# Substitutions in a nanobody directed at a Fructobacillus DDE-type protein

A histidine, able both to pack and to form hydrogen bonds, lies on a strand of the target site, among hydrophobic side chains and proline-bearing loops. The target is a DDE-type integrase/transposase/recombinase from Fructobacillus fructosus, possibly a single domain of it, and the binder is a 115-residue nanobody. All structures and effects on binding described here are computed predictions, not laboratory measurements.

Target sequence: MTKKYRKPVTEVLYAQGPNLIKQLDDQSGVWSADVTYIRVPSGQYMYFGTVYDPENRKVLAHKLSPIRDGRFVSDILVEALKRHQKPAYLHTDMGSEYTSSVFENLLATNHIRHSYS

Starting nanobody: QVQLVESGGGLVQAGGSLRLSCAASGFTNEILGSYWYRQAPGKEREWVAAIYSSDGYTEYADSVKGRFTISRDNAKNTVYLQMNSLKPEDTAVYYCYVFSLDDYWGQGTQVTVSA

Here is the predicted structure of the unmutated complex.
Amino acid sequence: MTKKYRKPVTEVLYAQGPNLIKQLDDQSGVWSADVTYIRVPSGQYMYFGTVYDPENRKVLAHKLSPIRDGRFVSDILVEALKRHQKPAYLHTDMGSEYTSSVFENLLATNHIRHSYS
Amino acid sequence: QVQLVESGGGLVQAGGSLRLSCAASGFTNEILGSYWYRQAPGKEREWVAAIYSSDGYTEYADSVKGRFTISRDNAKNTVYLQMNSLKPEDTAVYYCYVFSLDDYWGQGTQVTVSA
């Protein structure tokens, strides 16, 4: 009998989305990026990174990694950009991965403005 | 349509080697991690090894460390389990499992290690 496994990934994704109404015209072309820490099927804990489109309530890209750095979050953004038209803004917290030179250079090269919370 | 196809199982003498393959097709979402599990008769299914999409990071159960190696060929969308120095206690059905937004299991492949 296969053990039931709840995927915390889905629950994390649905935790996003407060307070966007006041900026309705500015919300088109906005993506969010976030990193959280989850338990994966092996029982280990890993960083789960996402790029999310709050207007369409859609995860555009995601990855798991034992390491939370600028390269990790940049790779996720690159995947989202491969498949979706770029946003005007990318919203993140002020974590060191999102303020890293590799991540900021990626945004600048793609003409995406960085919005911090 | 998503498919996971395991192969490479069989009968081998203790001390021998086998390589299992898990070929994945039909995925539309990025795979977060690929895993091998095994289930011996009368026992619960147990995790054996994992490989993750970011940086190819790997993990192993203590019982197989140093003997088993998980690897991935991204061009073929295939995950391998190289099993060396096999022991009778490694006898089990080995399952491929893919962790993504949806979970997928293979049908399993039998590995039998004789004394």

Numbering is sequential along each chain and follows no antibody scheme. Each mutant is made from the working design, the best one up to that point.

## 1. L32D/D55M

In CDR1, L32 rests against target V9, F48, H62, K63 and L64, while D55 in CDR2 has no stable contact. The pair, when placed in the starting design, favorably shifts predicted binding and is carried forward.

The nanobody repositions. D32 hydrogen-bonds to target H62 and the L64 backbone, M55 meets target I67, and binder L101 reaches target V59. Binder F99 trades target V40 and P41 for F48. Either the new polar bonds or the added hydrophobic contact could account for the gain.

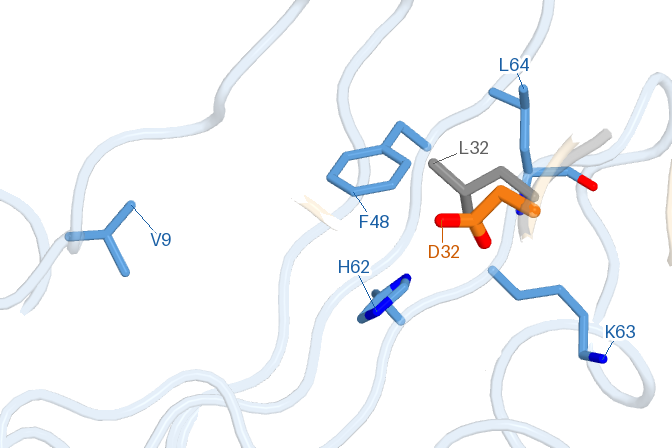
L32D with target V9, F48, H62, K63 and L64; the old side chain is gray, the new one orange and target residues blue. Dashes in these pictures mark polar contacts in a single prediction; the text goes by what most predictions agree on, which may be fewer bonds.

## 2. Y57N

Y57 in CDR2 only grazes target M46. Against the target, the Y57N mutant is predicted to perform better than the working design, and it is kept.

N57 makes no lasting contact. Nearby, binder S54 exchanges its contact with target S65 for a hydrogen bond to the L64 backbone, and M55 gains target P66. Removing a little-used ring may let CDR2 settle against the strand.

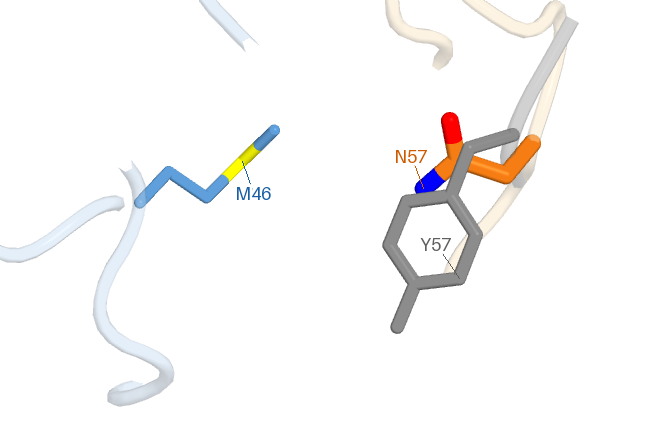
Y57N with target M46.

## 3. D32T

Binder D32 hydrogen-bonds to target H62 and the L64 backbone, and also leans on L64. The predicted interface for D32T is far worse than that of the working design, so aspartate stays.

The mutant has no reliable modelled placement. Threonine is neutral and branched near the backbone, and probably cannot reproduce the bonds of the carboxylate.

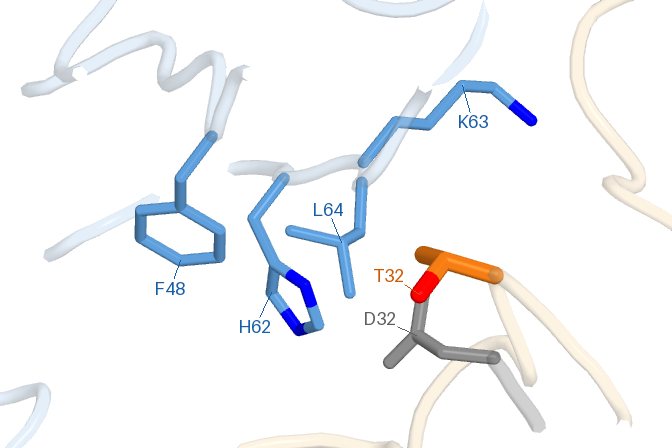
D32T with target F48, H62, K63 and L64.

## 4. F99M

F99 in CDR3 lies against target I38 and F48. F99M, when placed in the working design, leaves predicted binding about where it was and is not adopted.

M99 contacts target R6 and L64 instead. Binder E30 gains target A61 and H62, while L101 loses target F48. One set of contacts seems to replace another of similar value.

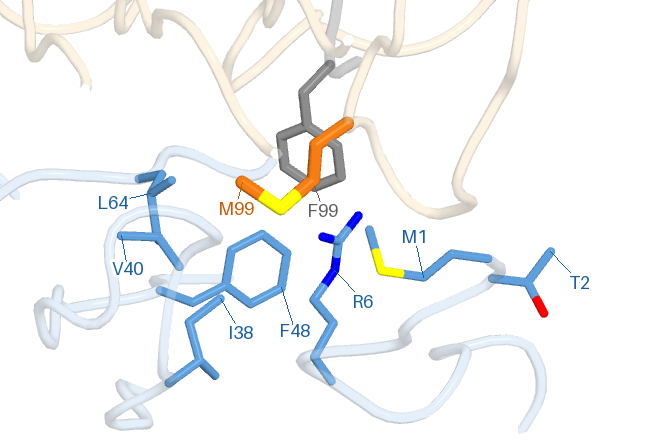
F99M with target R6, I38, V40, F48 and L64.

## 5. T28E/D32Y

In CDR1, T28 has no stable contact, whereas D32 bonds to target H62 and the L64 backbone. The T28E/D32Y mutant is predicted to perform far worse than the working design and is dropped.

No dependable binding geometry emerges. Loss of the aspartate is a plausible cause, given D32T, although the bulk of tyrosine or the charge of E28 may contribute.

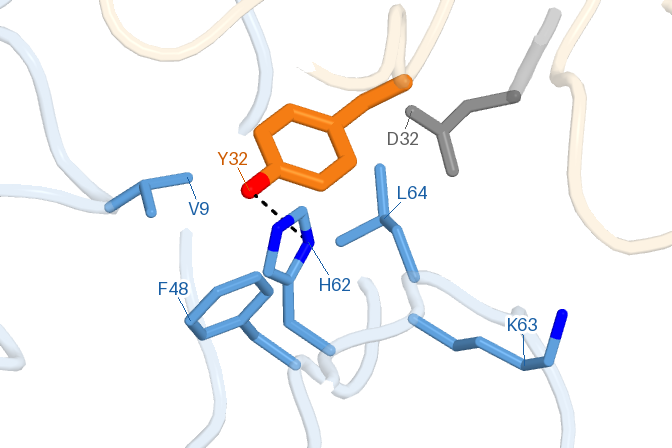
D32Y with target V9, F48, H62, K63 and L64.

## 6. M55A/S100G

Binder M55 covers target P66 and I67, and S100 in CDR3 brushes target H62. The computed interface for M55A/S100G is worse than that of the working design, and neither substitution is kept.

A55 loses the loop contacts, and G100 only skims target R6 and V9. The nanobody moves, and D32 loses its bond to the target L64 backbone. Alanine is probably too short to reach the loop, but flexibility from glycine could also matter.

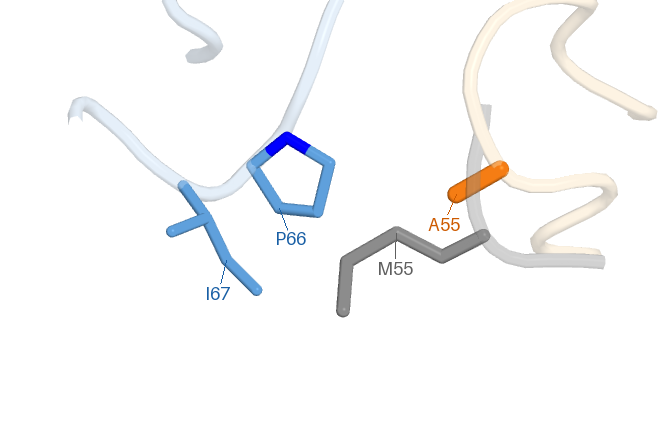
M55A with target P66 and I67.

## 7. S54N/F99N

S54 in CDR2 touches target K63 and bonds to the L64 backbone; binder F99 contacts target I38 and F48. Placed in the working design, the pair shifts predicted binding very unfavorably and is discarded.

The complex cannot be modelled with confidence. N54 may crowd the strand, and N99 would put a polar amide against a hydrophobic patch; their effects cannot be separated.

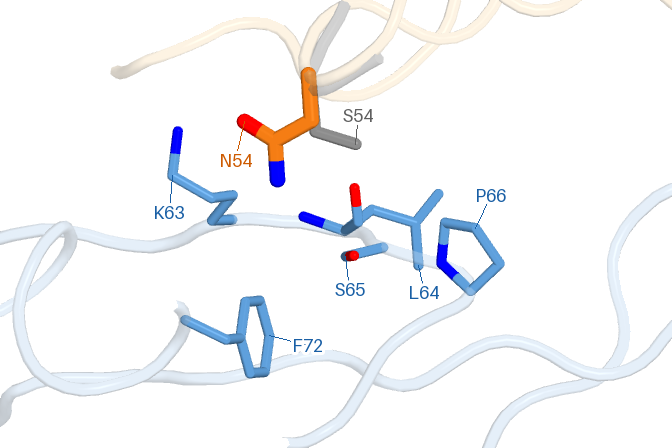
S54N, with the mutant laid onto the earlier design's pose, beside target K63, L64, S65, P66 and F72.

## 8. Y35G/F99M

Y35 in CDR1 rests on target P41, and binder F99 on target I38 and F48. The Y35G/F99M mutant is predicted to outperform the working design and replaces it.

G35 has no stable contact, but in a shifted pose M99 meets target V40, P41 and L64, and binder Y97 also reaches P41. Since F99M alone is neutral in the same background, the gain appears to require Y35G, by itself or in cooperation with methionine. Removing the ring may make room around the target proline.

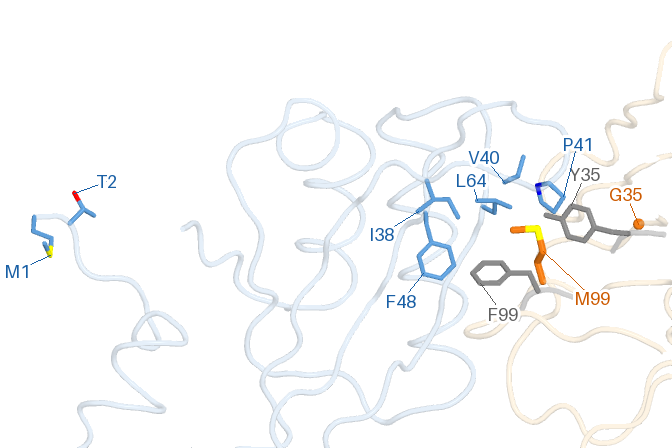
Y35G/F99M with target I38, V40, P41, F48 and L64.

## 9. S54I/M55G

Binder S54 bonds to the target L64 backbone, and M55 lies over target P66 and I67. The predicted interface for S54I/M55G is much poorer than that of the working design, which is retained.

The mutant's placement is uncertain. Isoleucine lacks a hydroxyl and glycine has no side chain, so CDR2 probably loses both attachments.

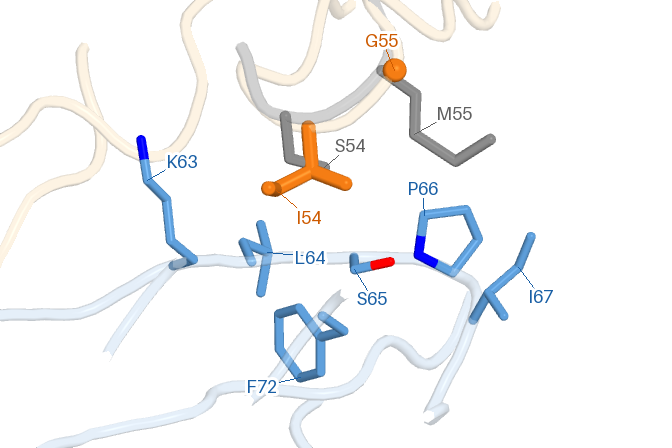
S54I/M55G with target K63, L64, S65, P66, I67 and F72.

## 10. M99F/S100D

In CDR3, M99 contacts target V40, P41 and L64, while S100 lightly touches target F48 and H62. Introducing M99F/S100D causes a large unfavorable shift in predicted binding, and the pair is rejected.

F99 meets target I38, F48 and L64. D100 bonds to target H62, but D32 loses its own bond to that histidine, and M55 leaves target I67. The two aspartates may compete for one partner, and phenylalanine may suit the G35 background less well.

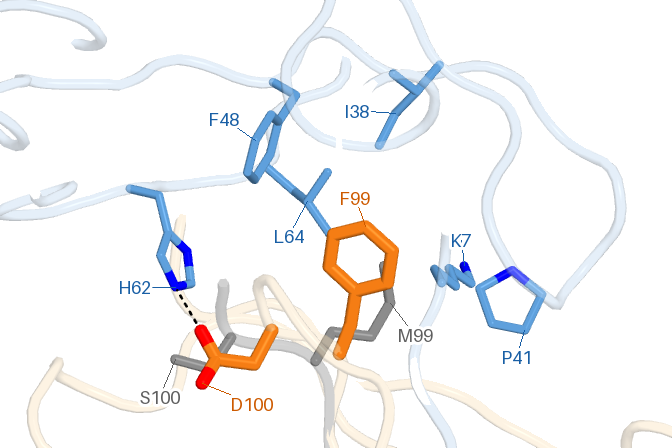
M99F/S100D, with the old binder laid onto the new pose, beside target I38, P41, F48, H62 and L64.

## 11. N29F/L101I

N29 in CDR1 touches target H62, and L101 in CDR3 spans target V59 and H62. The N29F/L101I mutant is expected to perform far worse than the working design and is set aside.

F29 now contacts both target residues, while I101 keeps only V59. The pose changes and M55 loses target I67. The larger ring or altered branching may displace the nanobody, though the contacts do not explain so large a loss.

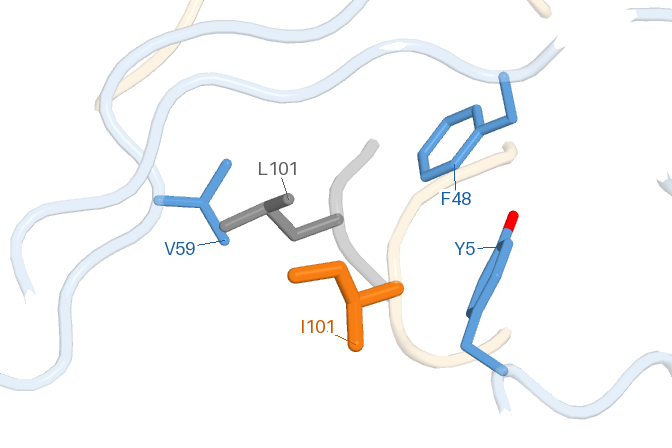
L101I, with the old binder laid onto the new pose, beside target Y5, F48 and V59.

## 12. S54R

Binder S54 hydrogen-bonds to the target L64 backbone. The computed interface for S54R is far worse than that of the working design, so serine remains.

No trustworthy pose results. This substitution isolates position 54 and, in keeping with the asparagine and isoleucine mutants, suggests that there is little room beside the strand for anything larger than serine.

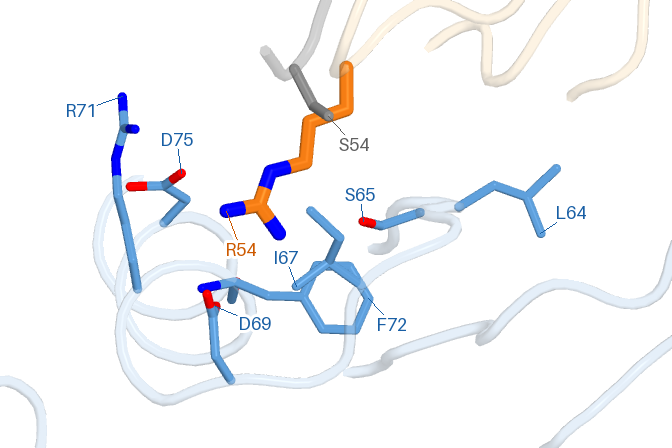
S54R with target L64, S65, I67, D69, R71, F72 and D75.

## 13. N29L/D32T

Binder N29 touches target H62; D32 bonds to that histidine and lies against target K63 and L64. N29L/D32T, when placed in the working design, sharply worsens predicted binding and is not kept.

The nanobody cannot be placed reliably. D32T alone does the same in an earlier background, so it is the likelier cause, and L29 does not compensate.

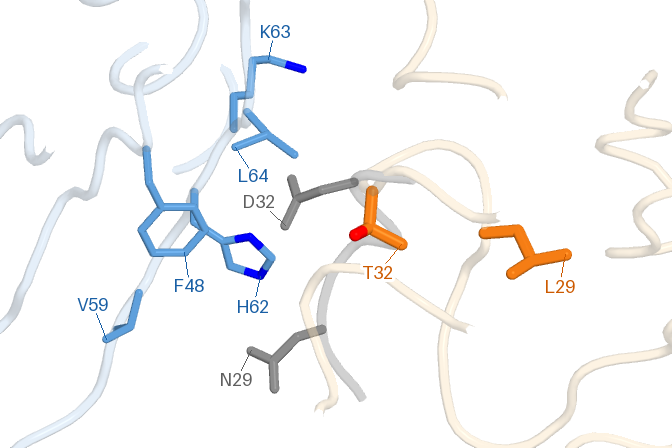
N29L/D32T, with the mutant laid onto the earlier design's pose, beside target F48, V59, H62, K63 and L64.

## 14. S34T/D102Y

Neither S34 in CDR1 nor D102 in CDR3 contacts the target consistently. The S34T/D102Y mutant is predicted to perform better than the working design and is carried forward.

T34 likewise has no stable contact, Y102 just reaches target R6, and binder E30 gains packing against target H62. These small changes do not readily explain the improvement; an effect on loop shape is possible.

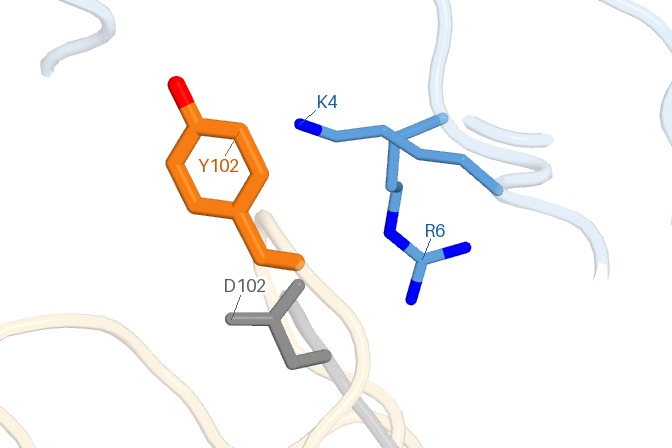
D102Y with target K4 and R6.

## 15. Y102D/D103E

In CDR3, Y102 grazes target R6, and D103 both packs against and hydrogen-bonds to target Y5. The predicted interface for Y102D/D103E is about equal to that of the working design, which stays unchanged.

D102 skims target K3, K4 and Y5. E103 still touches target Y5 and forms a backbone-to-backbone bond with K3. However, binder R45 comes near the like-charged target K3, and D32 loses target K63, so gains and losses may cancel.

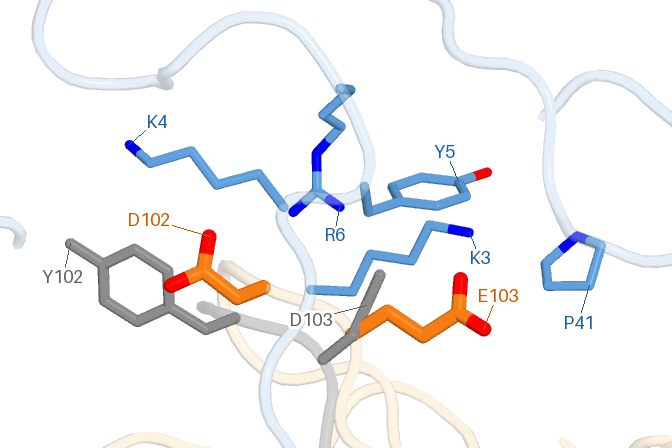
Y102D/D103E with target K3, K4, Y5, R6 and P41.

## 16. Y97N/D103F

In CDR3, Y97 sits against target P41, and D103 bonds to target Y5. Adding Y97N/D103F to the working design shifts predicted binding strongly for the worse, and the pair is dropped.

N97 hardly reaches target P41, while F103 contacts that proline instead of Y5. Binder W47 also loses target P41. Disrupted aromatic packing around the proline, the missing bond to target Y5, or both may be responsible.

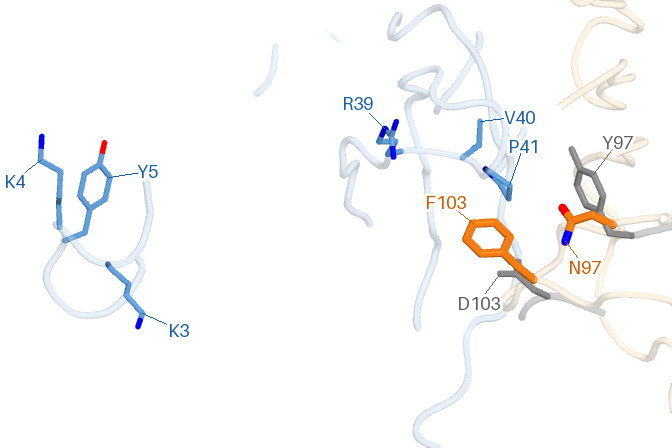
Y97N/D103F with target K3, K4, Y5, R39, V40 and P41.

## 17. D32L/M99F

Binder D32 bonds to target H62 and touches K63 and L64; binder M99 contacts target V40, P41 and L64. The D32L/M99F mutant is predicted to perform far worse than the working design and is rejected.

No clear binding mode is found, although both residues occur in the starting nanobody. The intervening substitutions may have made the interface dependent on a polar anchor at 32, a flexible side chain at 99, or both.

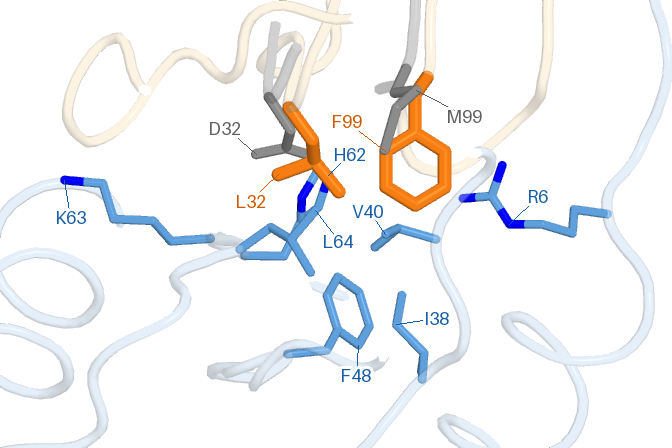
D32L/M99F with target I38, V40, F48, H62, K63 and L64.

## The resulting design and the target's preferences

The best design is mutant 14, carrying L32D/S34T/Y35G/D55M/Y57N/F99M/D102Y. Its predicted binding is far better than that of the start, and its interface is modelled with confidence.

Final nanobody: QVQLVESGGGLVQAGGSLRLSCAASGFTNEIDGTGWYRQAPGKEREWVAAIYSSMGNTEYADSVKGRFTISRDNAKNTVYLQMNSLKPEDTAVYYCYVMSLYDYWGQGTQVTVSA

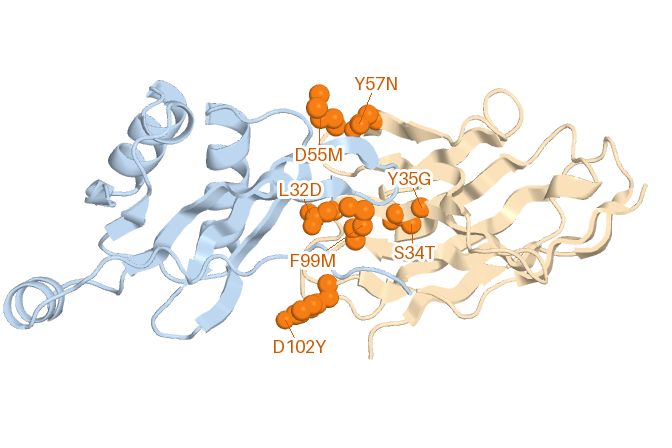
The final complex, with the target pale blue, the binder pale orange and side chains that differ from the start as orange spheres.

Along the target strand from H62 to L64, the predictions favor short polar side chains: aspartate at binder position 32, bonded to the histidine, and serine at 54, although its backbone bond is not a steady feature of the final model. Binder N29, E30 and L101 complete the surroundings of target H62.

Elsewhere they favor hydrophobic contact, with methionine at 55 over target P66 and I67, and methionine at 99, paired with glycine at 35, against target V40, P41 and L64. Binder aromatics Y37, W47 and Y97 gather around target P41, while E59 and D103 hydrogen-bond to target S42 and Y5, respectively. Position 57 fares better with asparagine than with tyrosine.

The predictions most clearly disfavor replacing D32 or enlarging S54. On the evidence of paired substitutions only, they also argue against shortening M55, adding bulk at 29, placing a second carboxylate near target H62, or putting asparagine at 97 or 99.